Side-chain choices for a nanobody against Flaviflexus shikimate kinase

The target was shikimate kinase from Flaviflexus, possibly a single domain of it: MIILVGPPGTGVRELVTILESRGRTTVDSDRLAEEREGMPLSDLAISGGPTRYAEAERDAALAALDSGADIVVLGSGALGNAEGDDQGAAVRSRIDHAIAAGATKVFLTAAPKQLLDRSGLNVPRSVAIGSPRSMYLTQLKSRSPLYEADAAVVDTTDGDWEALADQIETL

The starting binder was this nanobody (VHH): QLQLVESGGGLVQAGGSLRLSCTASGSAHSMGWFRQGPGKEREFVAYINLKGGRTYYADSVKGRFTISRDNAKNTLYLQMNSLKSEDTAVYYCAALINEAIGELVWGKGTRVTVSS

The predicted pose of the binder on its target:
Amino acid sequence: MIILVGPPGTGVRELVTILESRGRTTVDSDRLAEEREGMPLSDLAISGGPTRYAEAERDAALAALDSGADIVVLGSGALGNAEGDDQGAAVRSRIDHAIAAGATKVFLTAAPKQLLDRSGLNVPRSVAIGSPRSMYLTQLKSRSPLYEADAAVVDTTDGDWEALADQIETL
Amino acid sequence: QLQLVESGGGLVQAGGSLRLSCTASGSAHSMGWFRQGPGKEREFVAYINLKGGRTYYADSVKGRFTISRDNAKNTLYLQMNSLKSEDTAVYYCAALINEAIGELVWGKGTRVTVSS
Repeated sequence: MIILVGPPGTGVRELVTILESRGRTTVDSDRLAEEREGMPLSDLAISGGPTRYAEAERDAALAALDSGADIVVLGSGALGNAEGDDQGAAVRSRIDHAIAAGATKVFLTAAPKQLLDRSGLNVPRSVAIGSPRSMYLTQLKSRSPLYEADAAVVDTTDGDWEALADQIETL
Repeated sequence: QLQLVESGGGLVQAGGSLRLSCTASGSAHSMGWFRQGPGKEREFVAYINLKGGRTYYADSVKGRFTISRDNAKNTLYLQMNSLKSEDTAVYYCAALINEAIGELVWGKGTRVTVSS
């Protein structure tokens, strides 16, 4: 089992599409959460609030890790928001068990400019409510230790998806 | 300052109506209303996805409250009808700026008091 973690904007969907074309079974915990809740996660973030969102994200991540799929993609917040965070602790513990049983954790990352661009956050501050670039970068900084822990790091900045899929399959 | 500003709160008798407004100083992916009653946790009231026009309501307000938006004014509305004493709360406007962030930006709130 290969477990893909990381922030939004890494191009994980492009990478997974190639791995699927090579015969890998895949599960995406965010898709699973949307199926279980019957709504997009963006709608759940508001209608359910932060507590319900975190519960749905946790439960779907645990179910994805237990699915038996070759490739498990975890949502960007599934590991929690900072080191020592109680939120995501169950998911982190389940990942630790999976690694002890032979799974590979992969932290997908990219240059911050590329992450912002792929996420659609490269806009002037004057046209957005709040500071979306600053909020993204703060979240990335606090979550990165959780992504990096016991993980192979794969940089997706250049977007050579076939080569990145080859790299993932040789881990 | 890119902010959310609520207005339209006040004192109203049970069975009455109020309309809340929230003006955003910029664009957002989606917007909604939350409320916090005395000694209670903040709870979801209503939400509108600005892209798809999807609306969601808490069961406690379904059929009585209507969420809507005026895109030209960048203003969110909550029409509250058949008000009950249980609707007494501070009402907060919230916005989801971008799906990738997943965090809400909050207004300062407007107080609604429903007297019996």

The starting site had two parts. On a target helix carrying Ser42, Asp43, Ile46 and Ser47, the binder surrounded Ile46 with aromatic and aliphatic side chains and met Asp43 with hydrogen bonds and a salt bridge. Nearby, the binder's CDR3 loop reached target Pro8, Leu121, Pro132, Met135 and Gln139.

All structures and binding outcomes here were computed, not measured. Numbering is sequential along each chain and follows no antibody scheme. Each round mutated the baseline, meaning the best binder so far.

Round 1 put tyrosine in place of His29, histidine in place of Asn98, isoleucine in place of Glu99 and tyrosine in place of Glu103, and was flagged as a possible affinity loss. Asn98 had rested against target Leu121, and Glu99 had hydrogen-bonded to target Ser42. The variant could not be placed reliably, leaving the cause open.

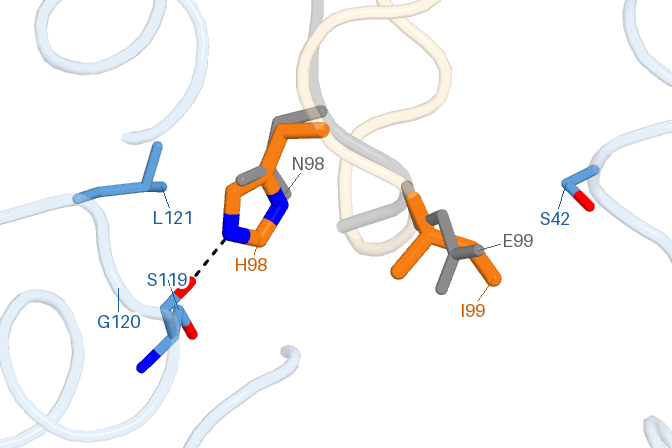
Histidine in place of Asn98 and isoleucine in place of Glu99, with old side chains gray, new ones orange and target residues, including Ser42 and Leu121, blue. Only one of the repeated predictions is pictured each time, with dashes for its possible hydrogen bonds; the text goes by what most predictions agree on, which may be fewer bonds.

In round 2, with aspartate in place of Glu103, predicted affinity fell. The glutamate had only grazed target Met135 and Gln139, and the shorter acid gave no trustworthy structure, so the contacts offered no explanation.

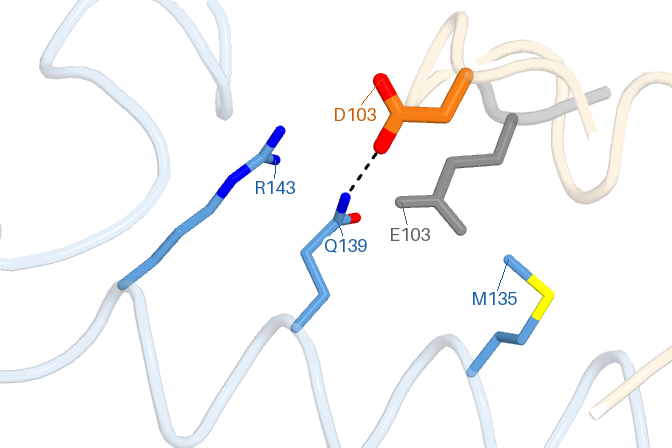
Aspartate in place of Glu103, near target Met135, Gln139 and Arg143.

In round 3, tyrosine in place of Glu103 reduced modelled binding. Again the pose was uncertain, so whether the ring reached target Met135 or Gln139 was unknown.

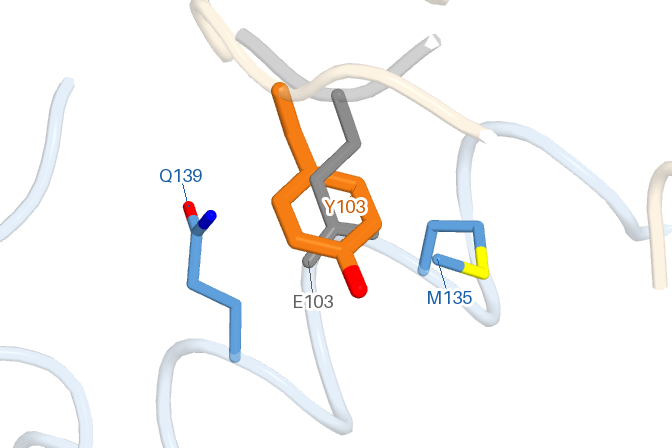
Tyrosine in place of Glu103, near target Met135 and Gln139.

When round 4 put glutamine in place of Leu96, binding was expected to weaken. Leucine had packed against target Ser42 and Ile46. No dependable pose emerged, but a polar amide probably made a poorer neighbour for the greasy isoleucine.

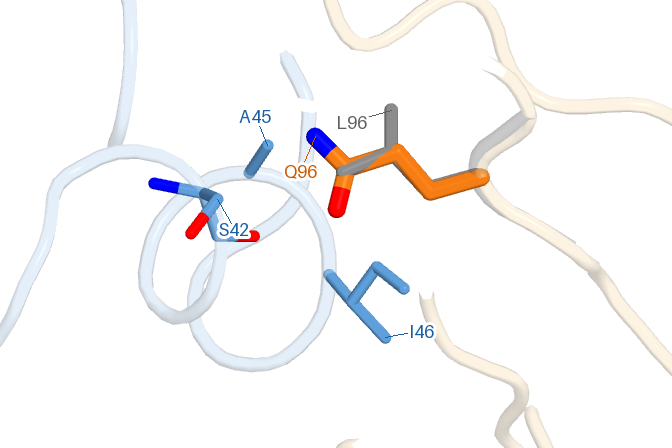
Glutamine in place of Leu96, laid onto the earlier pose beside target Ser42, Ala45 and Ile46.

Round 5, asparagine in place of Tyr47, was flagged as a large predicted gain and became the baseline. Asparagine kept the contact with target Ile46 but gave up tyrosine's packing and hydrogen bond with target Asp43. Elsewhere, binder Ala100 and Ile101 picked up target Tyr136, and the backbone hydrogen bond to target Gln139 passed from Ile101 to Ala100. The benefit may therefore have come from CDR3 settling differently.

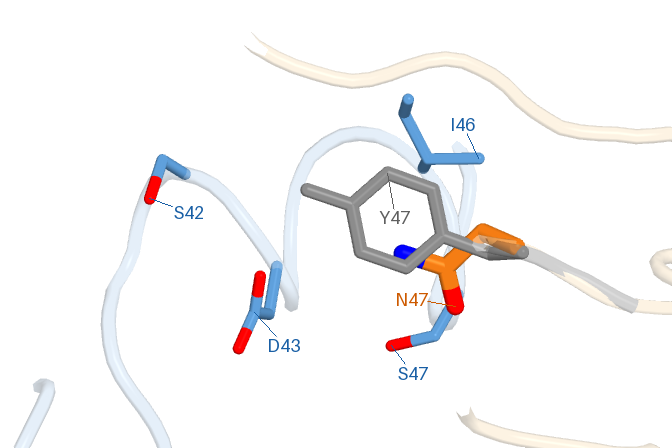
Asparagine in place of Tyr47, near target Asp43 and Ile46.

In round 6, with glycine in place of Ser30, tyrosine in place of Asn47, aspartate in place of Leu96 and histidine in place of Asn98, computed affinity fell sharply. Histidine preserved the contacts with target Ser119 and Leu121. Aspartate lost target Ser42 and set a charge against Ile46, a plausible but unisolated cause. Binder Ala100 also let go of target Tyr136 and Gln139.

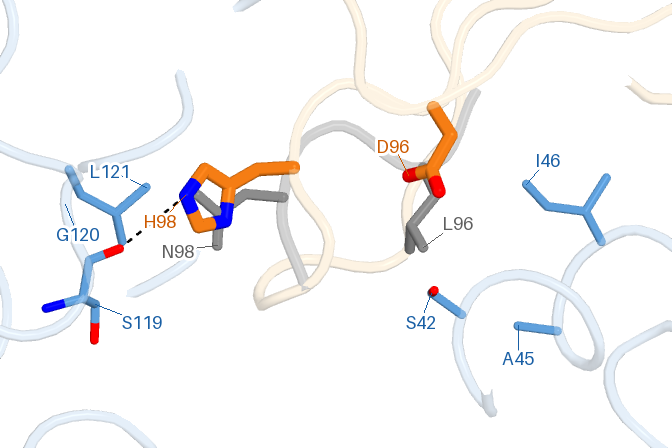
Histidine in place of Asn98 and aspartate in place of Leu96, near target Ile46, Ser119 and Leu121.

In round 7, glycine in place of Ser30 and isoleucine in place of Gly102 boosted predicted binding, and both were kept. Position 102 traded a backbone hydrogen bond to target Gln139 for packing against target Tyr53, while binder Val105 gained target Ile129. Position 30 stayed peripheral. The added hydrophobic contact probably helped, though neither mutation was tested alone.

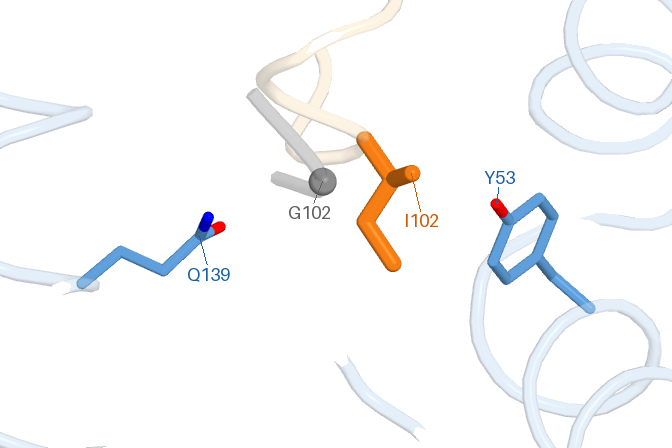
Isoleucine in place of Gly102, near target Tyr53 and Gln139.

When round 8 put alanine in place of Gly32, phenylalanine in place of Tyr56, leucine in place of Ala100 and serine in place of Leu104, binding was expected to weaken greatly. There was no reliable structure to inspect. Phenylalanine lacked the hydroxyl that had bonded to target Asp43, and leucine may have crowded the spot where alanine met target Pro8 and Tyr136.

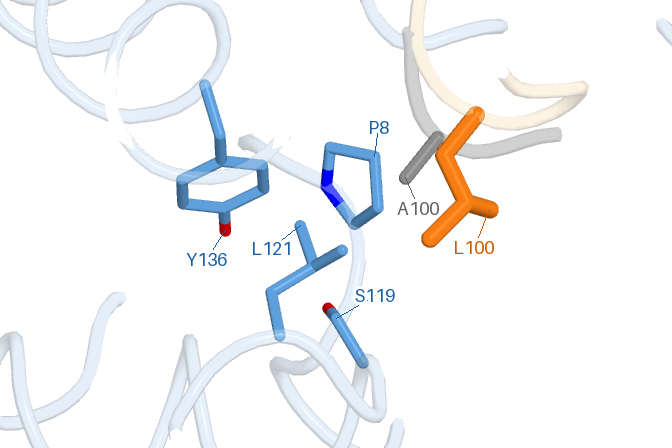
Leucine in place of Ala100, near target Pro8, Leu121 and Tyr136.

Round 9 put asparagine in place of Ser27, threonine in place of Asn47, tyrosine in place of Arg54 and phenylalanine in place of Leu96, and was flagged as a large predicted loss. The pose was unresolved, but tyrosine could not reproduce arginine's salt bridge to target Asp43, and phenylalanine was perhaps too bulky against target Ser42, Ala45 and Ile46.

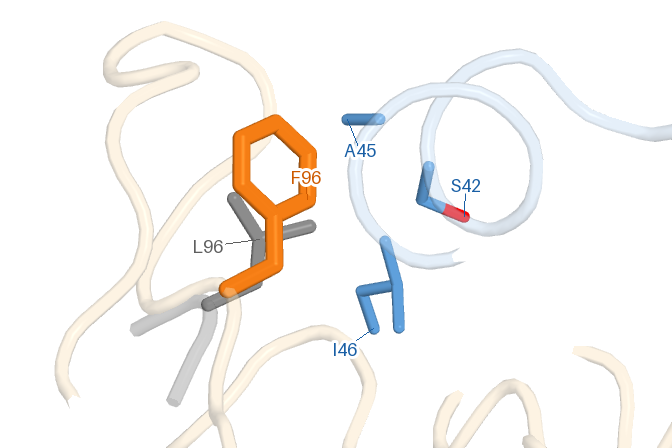
Phenylalanine in place of Leu96, near target Ser42, Ala45 and Ile46.

In round 10, with serine in place of Arg54, methionine in place of Ile97, histidine in place of Asn98 and leucine in place of Ile102, modelled affinity dropped steeply. Methionine reached target Ser131 and Met135, and leucine added target Ala45. However, serine lost the salt bridge to target Asp43, histidine lost the hydrogen bond to target Ser119's backbone, and binder Ala100 left target Tyr136 and Gln139. Those losses apparently outweighed the new packing.

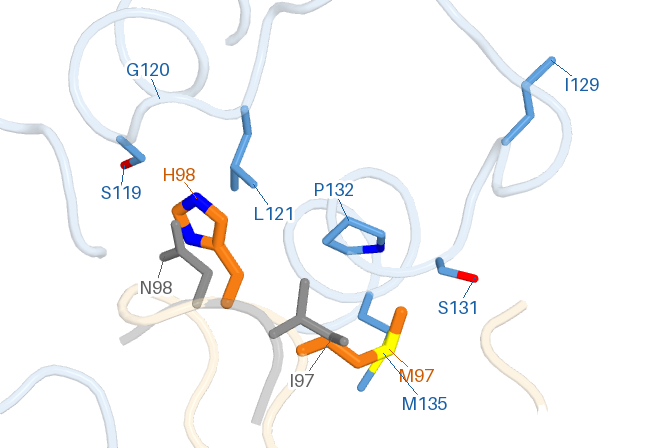
Methionine in place of Ile97 and histidine in place of Asn98, near target Ser119, Leu121, Pro132 and Met135.

In round 11, tyrosine in place of Asn47 and aspartate in place of Asn98 left predicted binding about level, so the baseline stood. Tyrosine added packing against target Asp43, while aspartate lost the bond to target Ser119's backbone, plausibly because it lacked asparagine's hydrogen-bond donor. The effects may have cancelled.

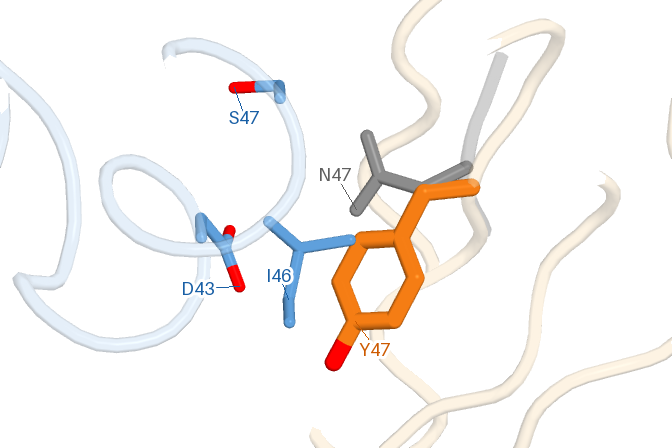
Tyrosine in place of Asn47, near target Asp43, Ile46 and Ser47.

When round 12 put asparagine in place of Leu96, binding was expected to weaken greatly. Asparagine still touched target Ile46 and hydrogen-bonded to the backbone of target Ser42, but lost leucine's packing on Ser42 and Ala45. Binder Ile97 and Val105 also left target Ile129. As with glutamine, an amide seemed a poor substitute for hydrocarbon here.

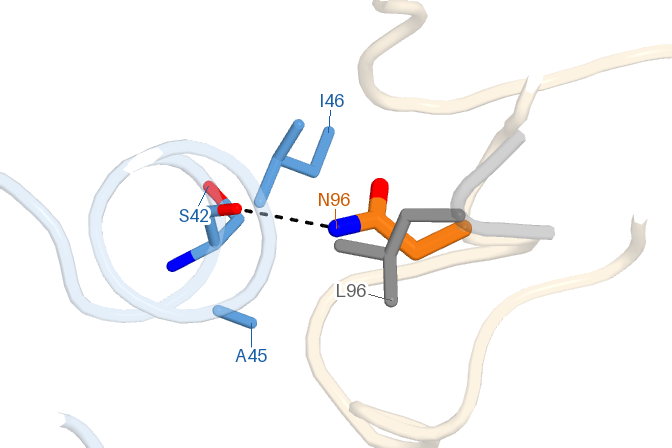
Asparagine in place of Leu96, near target Ser42, Ala45 and Ile46.

Round 13 put proline in place of Gly32, phenylalanine in place of Asn49, leucine in place of Glu99 and threonine in place of Ile102, was flagged as roughly neutral for predicted affinity, and was not kept. Proline and phenylalanine packed against target Ile46, and leucine reached target Leu41. Binder positions 49 and 56 both lost hydrogen bonds to target Asp43, possibly offsetting that packing.

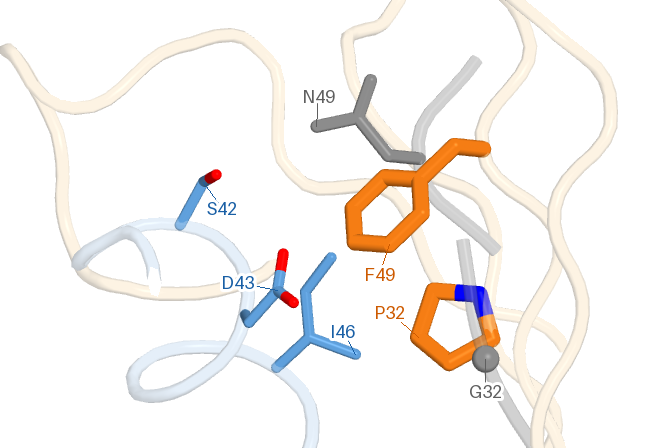
Phenylalanine in place of Asn49 and proline in place of Gly32, near target Asp43 and Ile46.

In round 14, with tyrosine in place of Asn47, computed affinity rose, giving a new baseline. The ring covered target Asp43 as well as Ile46. Binder Tyr56 gained target Ser47, and binder Arg54 exchanged its salt bridge for a hydrogen bond to target Gly38's backbone. This reversed round 5, suggesting that the preference at 47 depended on the intervening mutations at 30 and 102.

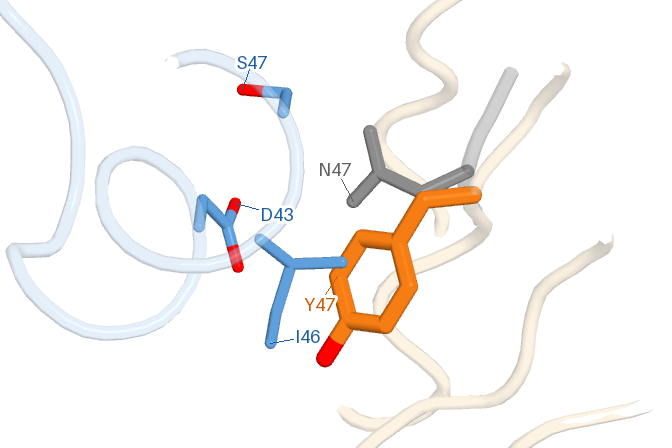
Tyrosine in place of Asn47, beside target Asp43, Ile46 and Ser47.

In round 15, alanine in place of Glu99 reduced predicted binding. Both side chains merely brushed target Ser42, so the effect may have been indirect: binder Ile101 lost target Pro132, and binder Leu2 lost target Val127 and Ala128.

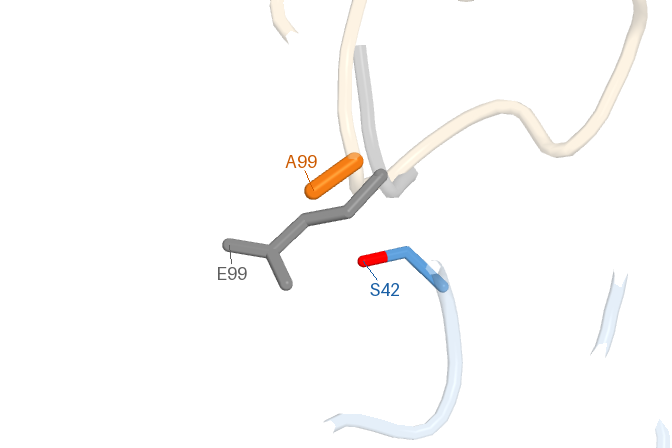
Alanine in place of Glu99, near target Ser42.

When round 16 put aspartate in place of His29, valine in place of Glu99, leucine in place of Ile102 and tyrosine in place of Glu103, binding was expected to strengthen, and all four were kept. Position 29 lost a hydrogen bond to target Ser42, and valine made little contact. Leucine extended the packing from target Ser42 to Ala45 and Tyr53. Where glutamate had met only target Met135, tyrosine also lay along Gly130, Ser131 and Pro132 and hydrogen-bonded to Gly130's backbone. That tyrosine had fared worse alone in round 3, so any benefit probably depended on its surroundings.

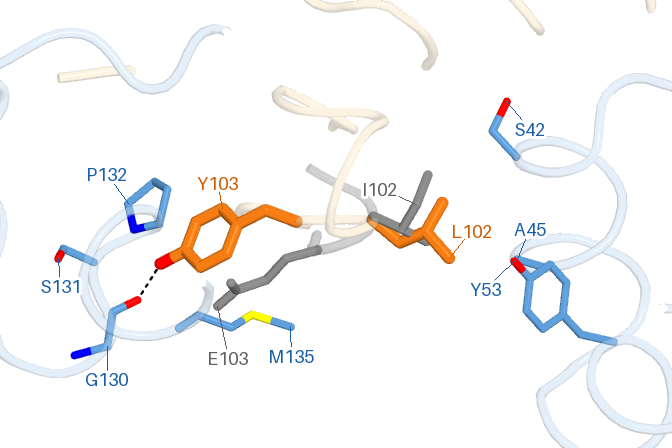
Tyrosine in place of Glu103 and leucine in place of Ile102, with the old binder laid onto the new pose, near target Ala45, Tyr53, Gly130 and Pro132.

Round 17, leucine in place of Ile101 and valine in place of Leu104, was flagged as a possible affinity loss and was not kept. Leucine retained target Leu121, Pro132 and Tyr136 but missed Met135, while position 104 stayed marginal. Binder Leu96 lost target Ile46, and binder Asn98 lost target Ser119. The altered branching may have shifted the loop.

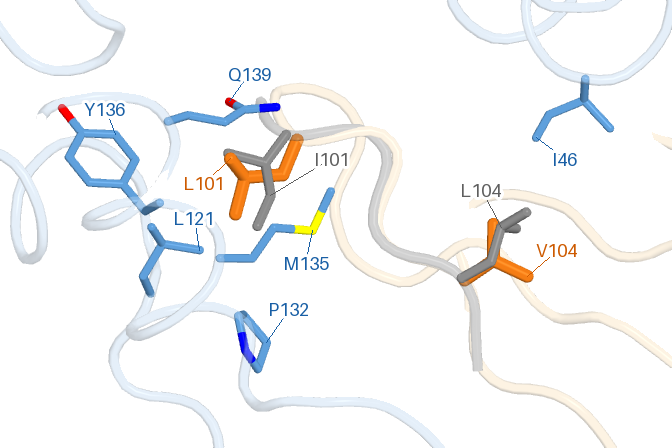
Leucine in place of Ile101 and valine in place of Leu104, near target Ile46, Leu121, Met135 and Tyr136.

The best design overall came from round 16 and was predicted to bind far better than the start: QLQLVESGGGLVQAGGSLRLSCTASGSADGMGWFRQGPGKEREFVAYINLKGGRTYYADSVKGRFTISRDNAKNTLYLQMNSLKSEDTAVYYCAALINVAILYLVWGKGTRVTVSS

It differed from the starting binder by Asp29, Gly30, Val99, Leu102 and Tyr103.

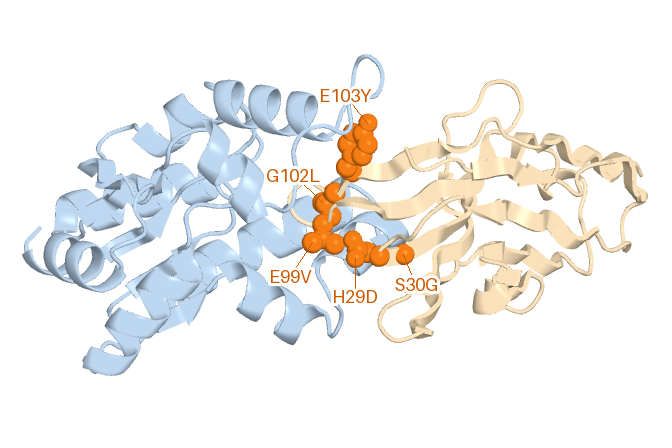
The whole final complex, with the target pale blue, the binder pale orange and side chains that differ from the start as orange spheres.

Overall, the predictions favored hydrophobic cover for target Ile46, supplied by binder Phe34, Phe44, Tyr47 and Leu96, alongside hydrogen-bond donors at binder 49 and 56 for target Asp43. In CDR3 they favored asparagine at 98 for target Ser119's backbone, a small alanine at 100 against target Pro8, and isoleucine at 101 among target Leu121, Pro132, Met135 and Tyr136. An aliphatic side chain at 102 near target Tyr53 and a tyrosine at 103 along target Gly130 to Pro132 completed the interface, although the preferences at 47 and 103 varied with context. The clearest things to avoid were a polar residue at 96 and alanine at 99. Removing hydrogen-bond partners of target Asp43 or Ser119 also looked risky, though that evidence came from combined mutations and round 5 was an exception.